The target is a DUF4440 domain-containing protein from Actinomycetes.

Target sequence: MSDSDLQEIRDVVARIEHAQHGELVEEFVSLFRADAVWTTGHGKRLYGRDAIAEFTAGVLPGSTAEGTATYEVDRVLFLRPDVAAVTVRQQYRSRSGAETAAGAPMYVMTKEDGRWLLAANQNTIVVGSA

Starting antibody Fv, with the heavy chain (HC) and light chain (LC) each numbered sequentially: VH: EVQLVQSGAEVKKPGESLRISCKGSGYNFLNSFITWVRQMPGKGLEWMGRIDTFDSETNYSPSFQGHVTISADKSISTAYLQWSSLKASDTAMYYCARIYLSTPGGLDYWGQGTLVTVSS VL: DIQMTQSPSSLSASVGDRVTITCRASQSIIRALNWYQQKPGKAPKLLIYAASNLQSGVPSRFSGSGSGTDFTLTISSLQPEDFATYYCQQYLNRPPLTFGQGTKVEIK

Backbone model:
């Protein structure tokens, strides 16, 4: 694993945040493999990029009206040179900047034809202090 | 300006059917669950059930399973609570409330309530 | 189903008093607990989510604490507008997402 791979993985997480903040449905969906799995913070399972796209198109528009989350890479664990488990810290804030909640997602990414893509996303709502 | 506006008070007889409504505005309705809560006169809050407004997946409290139906019409951002055959014990205040899926936590906005009176 | 038991069922206190209400779950709910305030004739209002997080617009005299099975709502200095009934609710992972029986707070 190279410093280039680490930077590319961080760039994918940055694009997740950018797409969420801009409510950019196609940009968000493009980060996923065709066979990706997403489990939402409320436990809904989305199997495949088509299901992820349909869900995202339904819920992402208007989602930033009450606040947004920042996404910070916590740790990258390379399972193989082309497979990474990525822990992320989410901090939710209201439109006024007040901290409202936290998330702790795990993203599994694979390098496909020179590009890192999301293979599995597990969102986790932080319910209590760690 | 998130709002949940419920249909007006109802006076009914046992055995009659009834559907009450809850219209959400000021947010993306599909990015929420709508929960129905009963409060009998002088009593506490009872969780009845909820609906995922994206795909209409519903969950009921065992106490209400088979007695009520929760549904939604996403084209008009409206959830419904329905009885096919009312009982006198259904006399209560009924609230709808949302869980917004982009923020964590509880039922952050509530409708004003719909009073249902069932008497013979 | 997870049962939620509140204590006391009612209390009387004076303006300026510290008021403490407890809520006990029949099994661990980690920190998946909300607190609501309901004034007579009004819909409930969310005060606290995830045991200790203050909802936007709620005065800082309200606070929540606890984890596991035992939870507390505290009003540090009771105000006249705090006359209400308070409910806890668990939301751990599966319906029903049960409420406590309520605690009525009366101003002397």
């Amino acid at each position: 694993m190279s410093d280039s791979d680490l930077q590319e993985i961080r760039d994918v997480v940055a694009r997740i945040e950018h797409a969420q903040h801009g409510e950019l449905v196609e940009e968000f969906v493009s980060l996923f493999r065709a066979d990706a799995v997403w489990t939402t913070g409320h436990g809904k399972r989305l199997y495949g990029r088509d299901a992820i796209a349909e869900f995202t198109a339904g819920v992402l528009p208007g989602s930033t009206a009450e606040g947004t989350a920042t996404y910070e890479v916590d740790r990258v664990l390379f399972l193989r040179p082309d497979v990474a488990a990525v822990t992320v810290r989410q901090q939710y804030r209201s439109r006024s900047g007040a901290e409202t909640a936290a998330g702790a997602p795990m993203y599994v990414m694979t390098k496909e034809d020179g590009r890192w893509l999301l293979a599995a996303n597990q969102n986790t709502i932080v319910v209590g202090s760690a | 300006e998130v709002q949940l506006v419920q249909s007006g008070a109802e006076v009914k007889k046992p055995g009659e059917s009834l559907r009450i409504s809850c219209k959400g505005s000021g947010y993306n309705f599909l990015n929420s669950f709508i929960t129905w809560v009963r409060q009998m006169p002088g009593k506490g809050l009872e969780w009845m059930g909820r609906i995922d407004t994206f795909d209409s997946e519903t969950n009921y409290s065992p106490s209400f399973q088979g007695h009520v139906t929760i549904s939604a019409d996403k084209s008009i951002s409206t959830a419904y609570l329905q009885w096919s055959s009312l009982k006198a014990s259904d006399t209560a205040m009924y609230y709808c409330a949302r869980i917004y899926l982009s923020t964590p936590g509880g039922l952050d906005y509530w409708g004003q309530g719909t009073l249902v009176t069932v008497s013979s | 189903d997870i049962q939620m038991t509140q204590s006391p069922s009612s209390l009387s206190a004076s303006v300026g008093d510290r008021v403490t209400i407890t809520c006990r779950a029949s099994q661990s709910i980690i920190r998946a607990l909300n607190w609501y305030q309901q004034k007579p004739g009004k819909a409930p209002k969310l005060l606290i989510y995830a045991a200790s997080n203050l909802q936007s617009g709620v005065p800082s005299r309200f606070s929540g604490s606890g984890s596991g099975t035992d939870f507390t709502l505290t009003i540090s200095s009771l105000q006249p507008e705090d006359f209400a009934t308070y409910y806890c609710q668990q939301y751990l992972n599966r319906p029903p997402l049960t409420f406590g029986q309520g605690t009525k707070v009366e101003i002397k």

All structures and binding outcomes described here are computational predictions, not experimental measurements.

## Mutant 1: HC N28S

HC N28, in CDR-H1, hydrogen-bonds to the target backbone at G58 and P61. With serine here, the mutant is less likely to bind, by the model, than the starting design, which remains the reference. Its placement on the target is uncertain. Serine can also form hydrogen bonds, but it is probably too short to replace those of the amide.

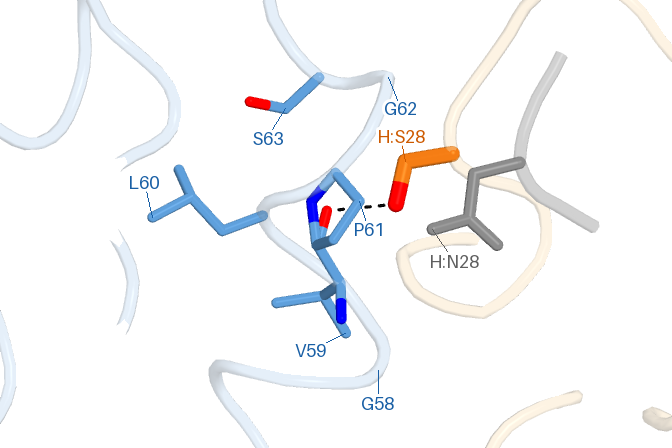
HC N28S near target G58, V59 and P61, with the old side chain in gray, the new one in orange and target residues in blue. Only one of the repeated predictions is pictured each time, with dashes for its possible hydrogen bonds; the discussion ignores those that don't recur across predictions.

## Mutant 2: HC L30T

HC L30, in the same loop, rests against target G58. Threonine is strongly disfavored by the calculation, and no reliable complex emerges. Glycine leaves the target backbone exposed, and leucine may cover it better than a shorter, more polar side chain branched at its β-carbon.

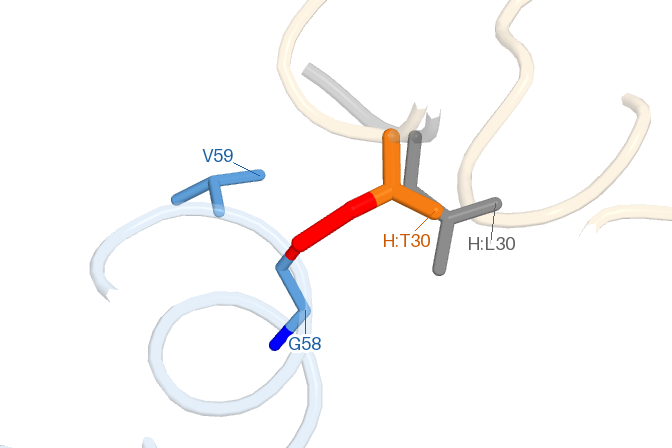
HC L30T beside target G58 and V59.

## Mutant 3: HC P104N

In CDR-H3, HC P104 lies against target A101 and I125. Asparagine is predicted to improve binding, and this mutant becomes the reference. HC N104 keeps the A101 contact, leaves I125 and hydrogen-bonds to the backbone of target V126. Proline cannot donate a hydrogen bond, so the new polar contact is a plausible source of the gain.

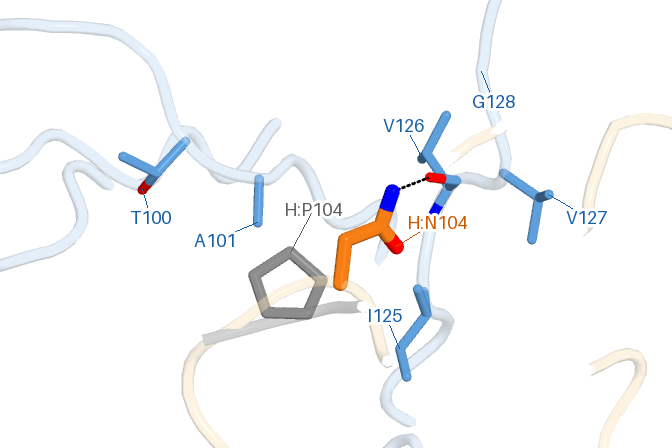
HC P104N with target A101, I125 and V126.

## Mutant 4: HC N28S

The serine substitution returns on the new reference, where HC N28 bonds to the backbone of target G58, V59 and P61. This time the predicted effect is strongly negative. Again the model cannot settle on a binding mode, which supports the idea that asparagine's reach matters.

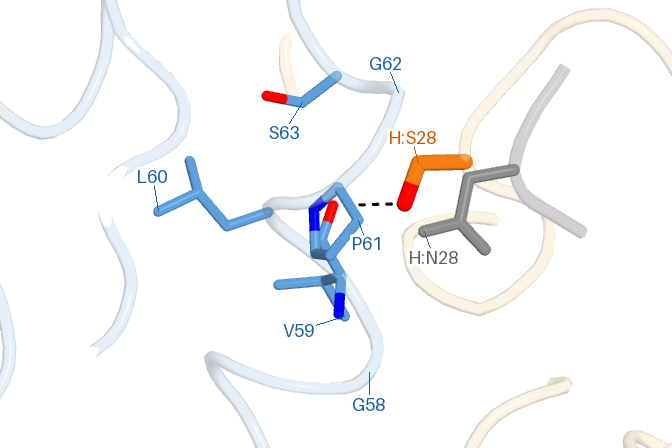
HC N28S alongside target residues G58 to S63.

## Mutant 5: HC D52S

HC D52, in CDR-H2, forms a salt bridge with target K44. Changing it to serine is predicted to impair binding severely, and the resulting contacts are uncertain. The likely cost is the lost charge, since a neutral hydroxyl is a poorer partner for lysine than a carboxylate.

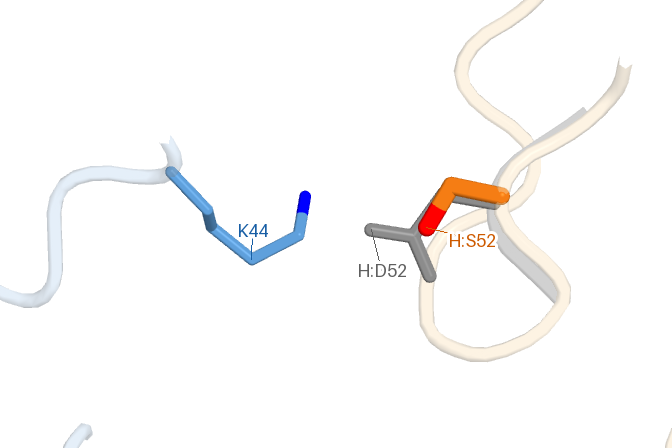
HC D52S next to target K44.

## Mutant 6: HC R98N

At the base of CDR-H3, HC R98 makes a salt bridge with target E66. The calculation heavily disfavors asparagine and gives no dependable structure of the complex. HC D108 also lies near target E66, so removing the positive charge may both break a bridge and leave two acids repelling each other.

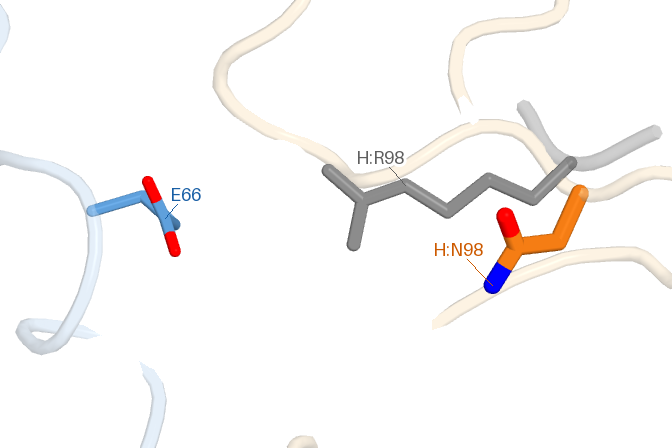
HC R98N and target E66.

## Mutant 7: HC N31V

HC N31, in CDR-H1, sits against target V59. By the model, the valine mutant is far less likely to bind, and its position on the target is unresolved. Although valine offers a hydrophobic partner for V59, its short, branched shape or its lack of polar groups may suit this site poorly.

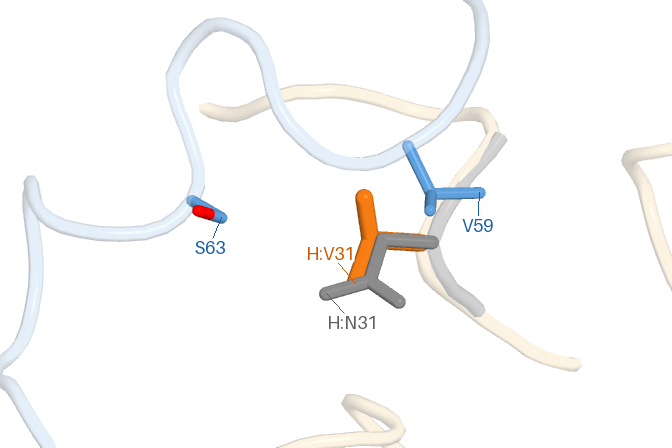
HC N31V near target V59 and S63.

## Mutant 8: HC F33Y

The ring of HC F33, in CDR-H1, contacts target H42. Tyrosine adds just a hydroxyl, and its predicted effect is large and negative. With no trustworthy complex to inspect, one can only infer that the hydroxyl crowds the site or is buried without a partner.

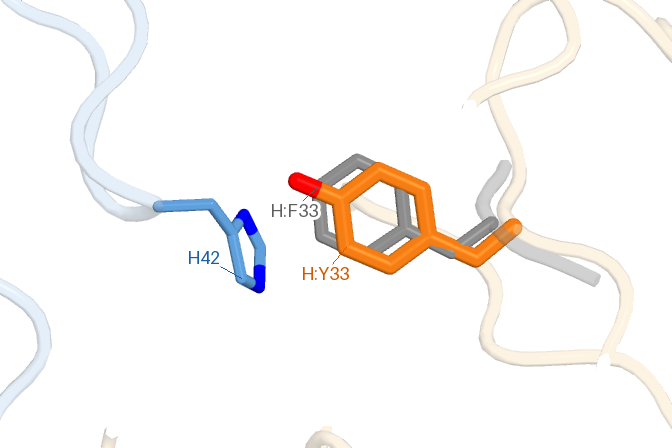
HC F33Y beside target H42.

## Mutant 9: HC D52R and LC Y91L

HC D52 pairs with target K44, while LC Y91, in CDR-L3, only grazes target V127. Together, arginine and leucine are predicted to impair binding greatly, leaving the interface undefined. Repulsion between arginine and K44 is a reasonable suspect, given the acid's importance in mutant 5, but the LC substitution may also contribute.

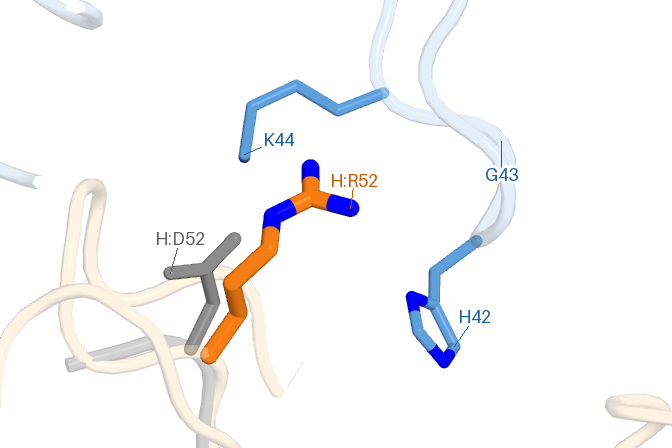
HC D52R, laid onto the earlier design's pose, with target H42, G43 and K44.

## Mutant 10: HC Y100L

HC Y100, in CDR-H3, leans on target E66. Leucine is favored by the calculation and joins HC P104N in the reference. It makes only light contact with target H42 and E66, so the contacts do not explain the gain. A smaller side chain may simply be easier to accommodate.

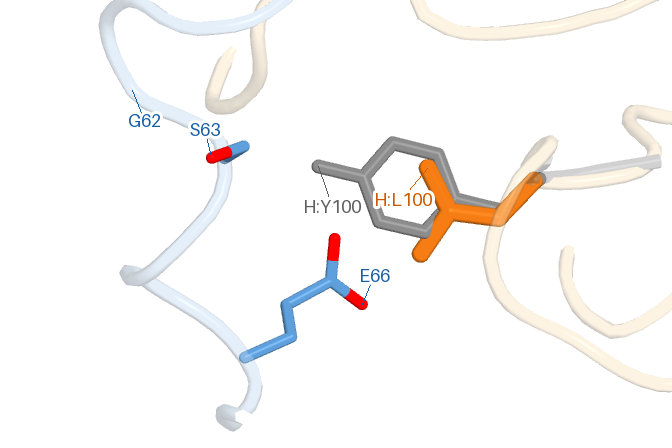
HC Y100L with target G62, S63 and E66.

## Mutant 11: HC S102A

HC S102, also in CDR-H3, touches target Y92. Alanine leaves predicted binding essentially unchanged, so the reference keeps serine. The Y92 contact persists, and HC N31 gains a hydrogen bond to the backbone of target V59. The serine hydroxyl appears to contribute little.

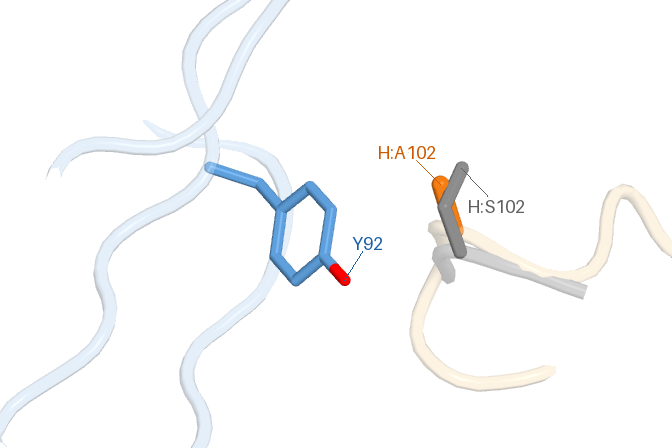
HC S102A next to target Y92.

## Mutant 12: HC L30I and LC R31N

HC L30 covers target G58, and LC R31, in CDR-L1, lies along target V127 and G128. The double mutant is much less likely to bind, by the model, and cannot be placed reliably. Isoleucine is β-branched like the threonine of mutant 2, which hints that leucine's shape matters. Losing the long LC arginine could equally be responsible.

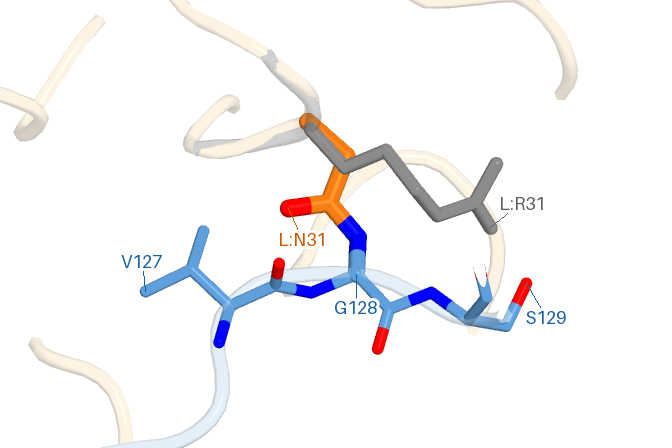
LC R31N near target V127, G128 and S129.

## Mutant 13: HC D55E and LC Y49L

HC D55, in CDR-H2, forms another salt bridge to target K44. The framework residue LC Y49 rests on target T100 and hydrogen-bonds to the target backbone at E99 and T100. For the two substitutions combined, the predicted effect is sharply negative, with no clear binding mode. Glutamate's extra length may misplace the charge, and leucine lacks tyrosine's hydroxyl, but this mutant cannot separate the two explanations.

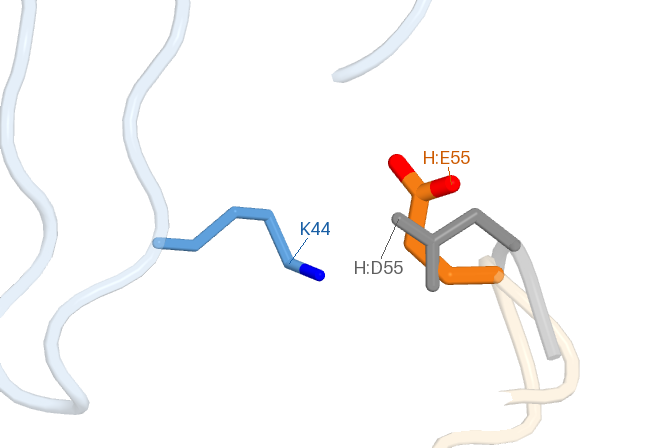
HC D55E beside target K44.

## Mutant 14: HC D52S and HC F54W

Both substitutions fall in CDR-H2, where HC D52 pairs with target K44 and HC F54 nestles against target E54 and F55 on a helix. The pair is strongly disfavored by the calculation, and its contacts remain unclear. HC D52S is very costly alone in mutant 5, so little can be concluded about the bulkier tryptophan.

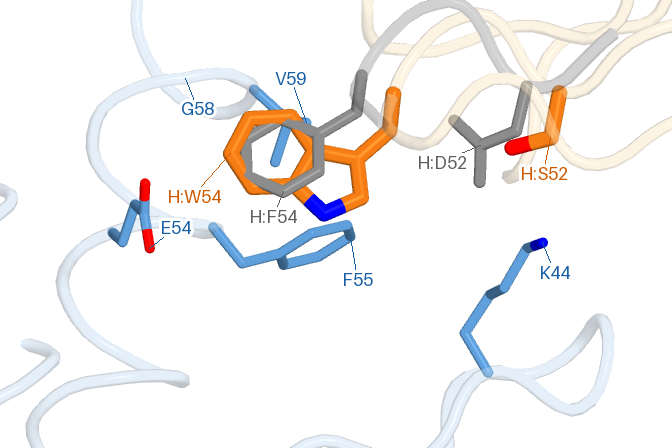
HC F54W and HC D52S with target K44, E54 and F55.

## Mutant 15: HC S102N

HC S102, still touching target Y92, now becomes asparagine. The predicted effect is positive, and the substitution is carried into the reference. HC N102 contacts the same tyrosine, so no new partner accounts for the gain. Since alanine makes little difference, the larger amide may fill the space better than either small residue.

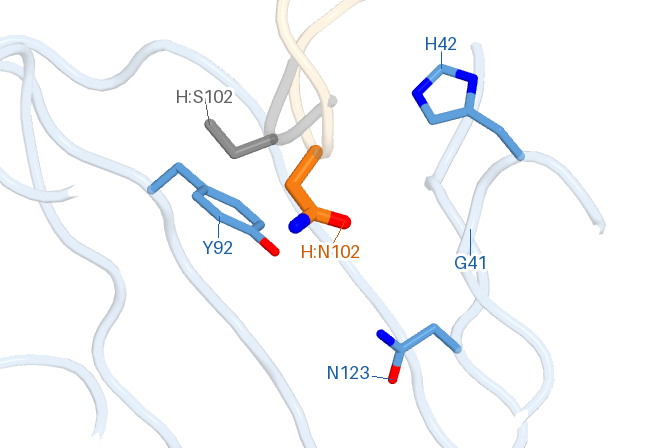
HC S102N among target G41, H42, Y92 and N123.

## Mutant 16: HC N31R and LC Y49L

In the current reference, HC N31 only brushes target V59 and S63, while LC Y49 contacts target T100 and bonds to its backbone. Arginine and leucine together are predicted to improve binding greatly, and both enter the reference.

HC R31 lies along target V59, S63 and E66, hydrogen-bonding to the V59 backbone and forming a salt bridge with E66. LC L49 has no persistent target contact. Elsewhere, HC L100 settles against target E66, HC L101 reaches target V59, and HC N102 gains a backbone hydrogen bond with target H42. HC R98 loses its bridge to target E66, HC D108 is no longer close to that acid, and LC R31 loses contact with target V127.

Arginine's length and polar, charged tip, both missing from the valine of mutant 7, plausibly drive the gain. Neither substitution is tested alone, however, so the credit belongs to the pair.

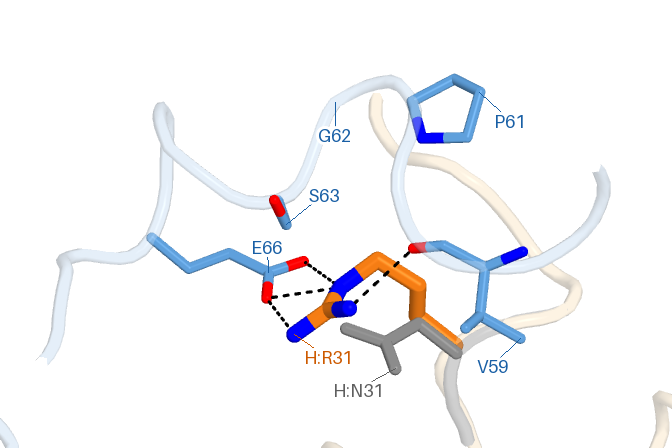
HC N31R with target V59, S63 and E66.

## The final design and what the predictions favor

Mutant 16 is the best design overall and is far more likely to bind, by the model, than the start. It carries HC N31R, Y100L, S102N and P104N, plus LC Y49L.

Final sequence: VH: EVQLVQSGAEVKKPGESLRISCKGSGYNFLRSFITWVRQMPGKGLEWMGRIDTFDSETNYSPSFQGHVTISADKSISTAYLQWSSLKASDTAMYYCARILLNTNGGLDYWGQGTLVTVSS VL: DIQMTQSPSSLSASVGDRVTITCRASQSIIRALNWYQQKPGKAPKLLILAASNLQSGVPSRFSGSGSGTDFTLTISSLQPEDFATYYCQQYLNRPPLTFGQGTKVEIK

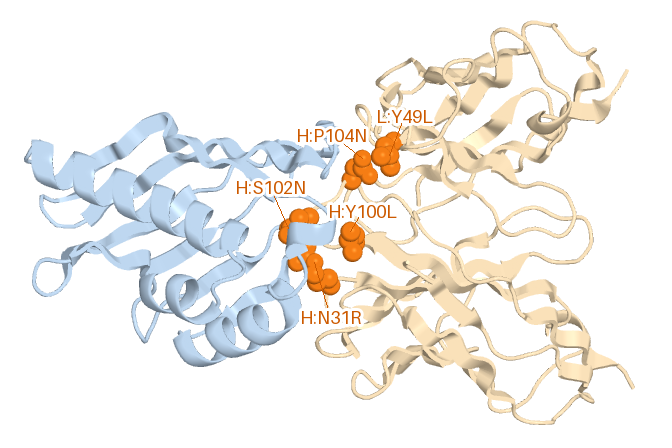
The whole final complex, with the target in pale blue, the binder in pale orange and side chains that differ from the start as orange spheres.

The HC carries most of the modelled interface. Along target G58 to E66, the predictions favor an amide at HC 28 to bond to the backbone, leucine at HC 30 to cover the glycine, and a long, positive arginine at HC 31, tested only alongside LC Y49L. Target K44 calls for acids, supplied in the final design by HC D52, D55 and E57. Nonpolar side chains add packing, with HC F33 and L101 on target H42, and HC F54 on target E54 and F55.

In CDR-H3, the calculation prefers leucine to tyrosine at HC 100, and favors asparagine at HC 102 and 104. HC N104 ends up bonding to the backbone of target T100 rather than V126, so its exact partner is less certain. The LC adds contacts from I30 and R31 to target V127 and G128, respectively.

The predictions argue against shortening HC N28, placing short β-branched residues at HC 30 or 31, adding a hydroxyl to HC F33, removing the acid at HC 52, or leaving target E66 without a positive partner.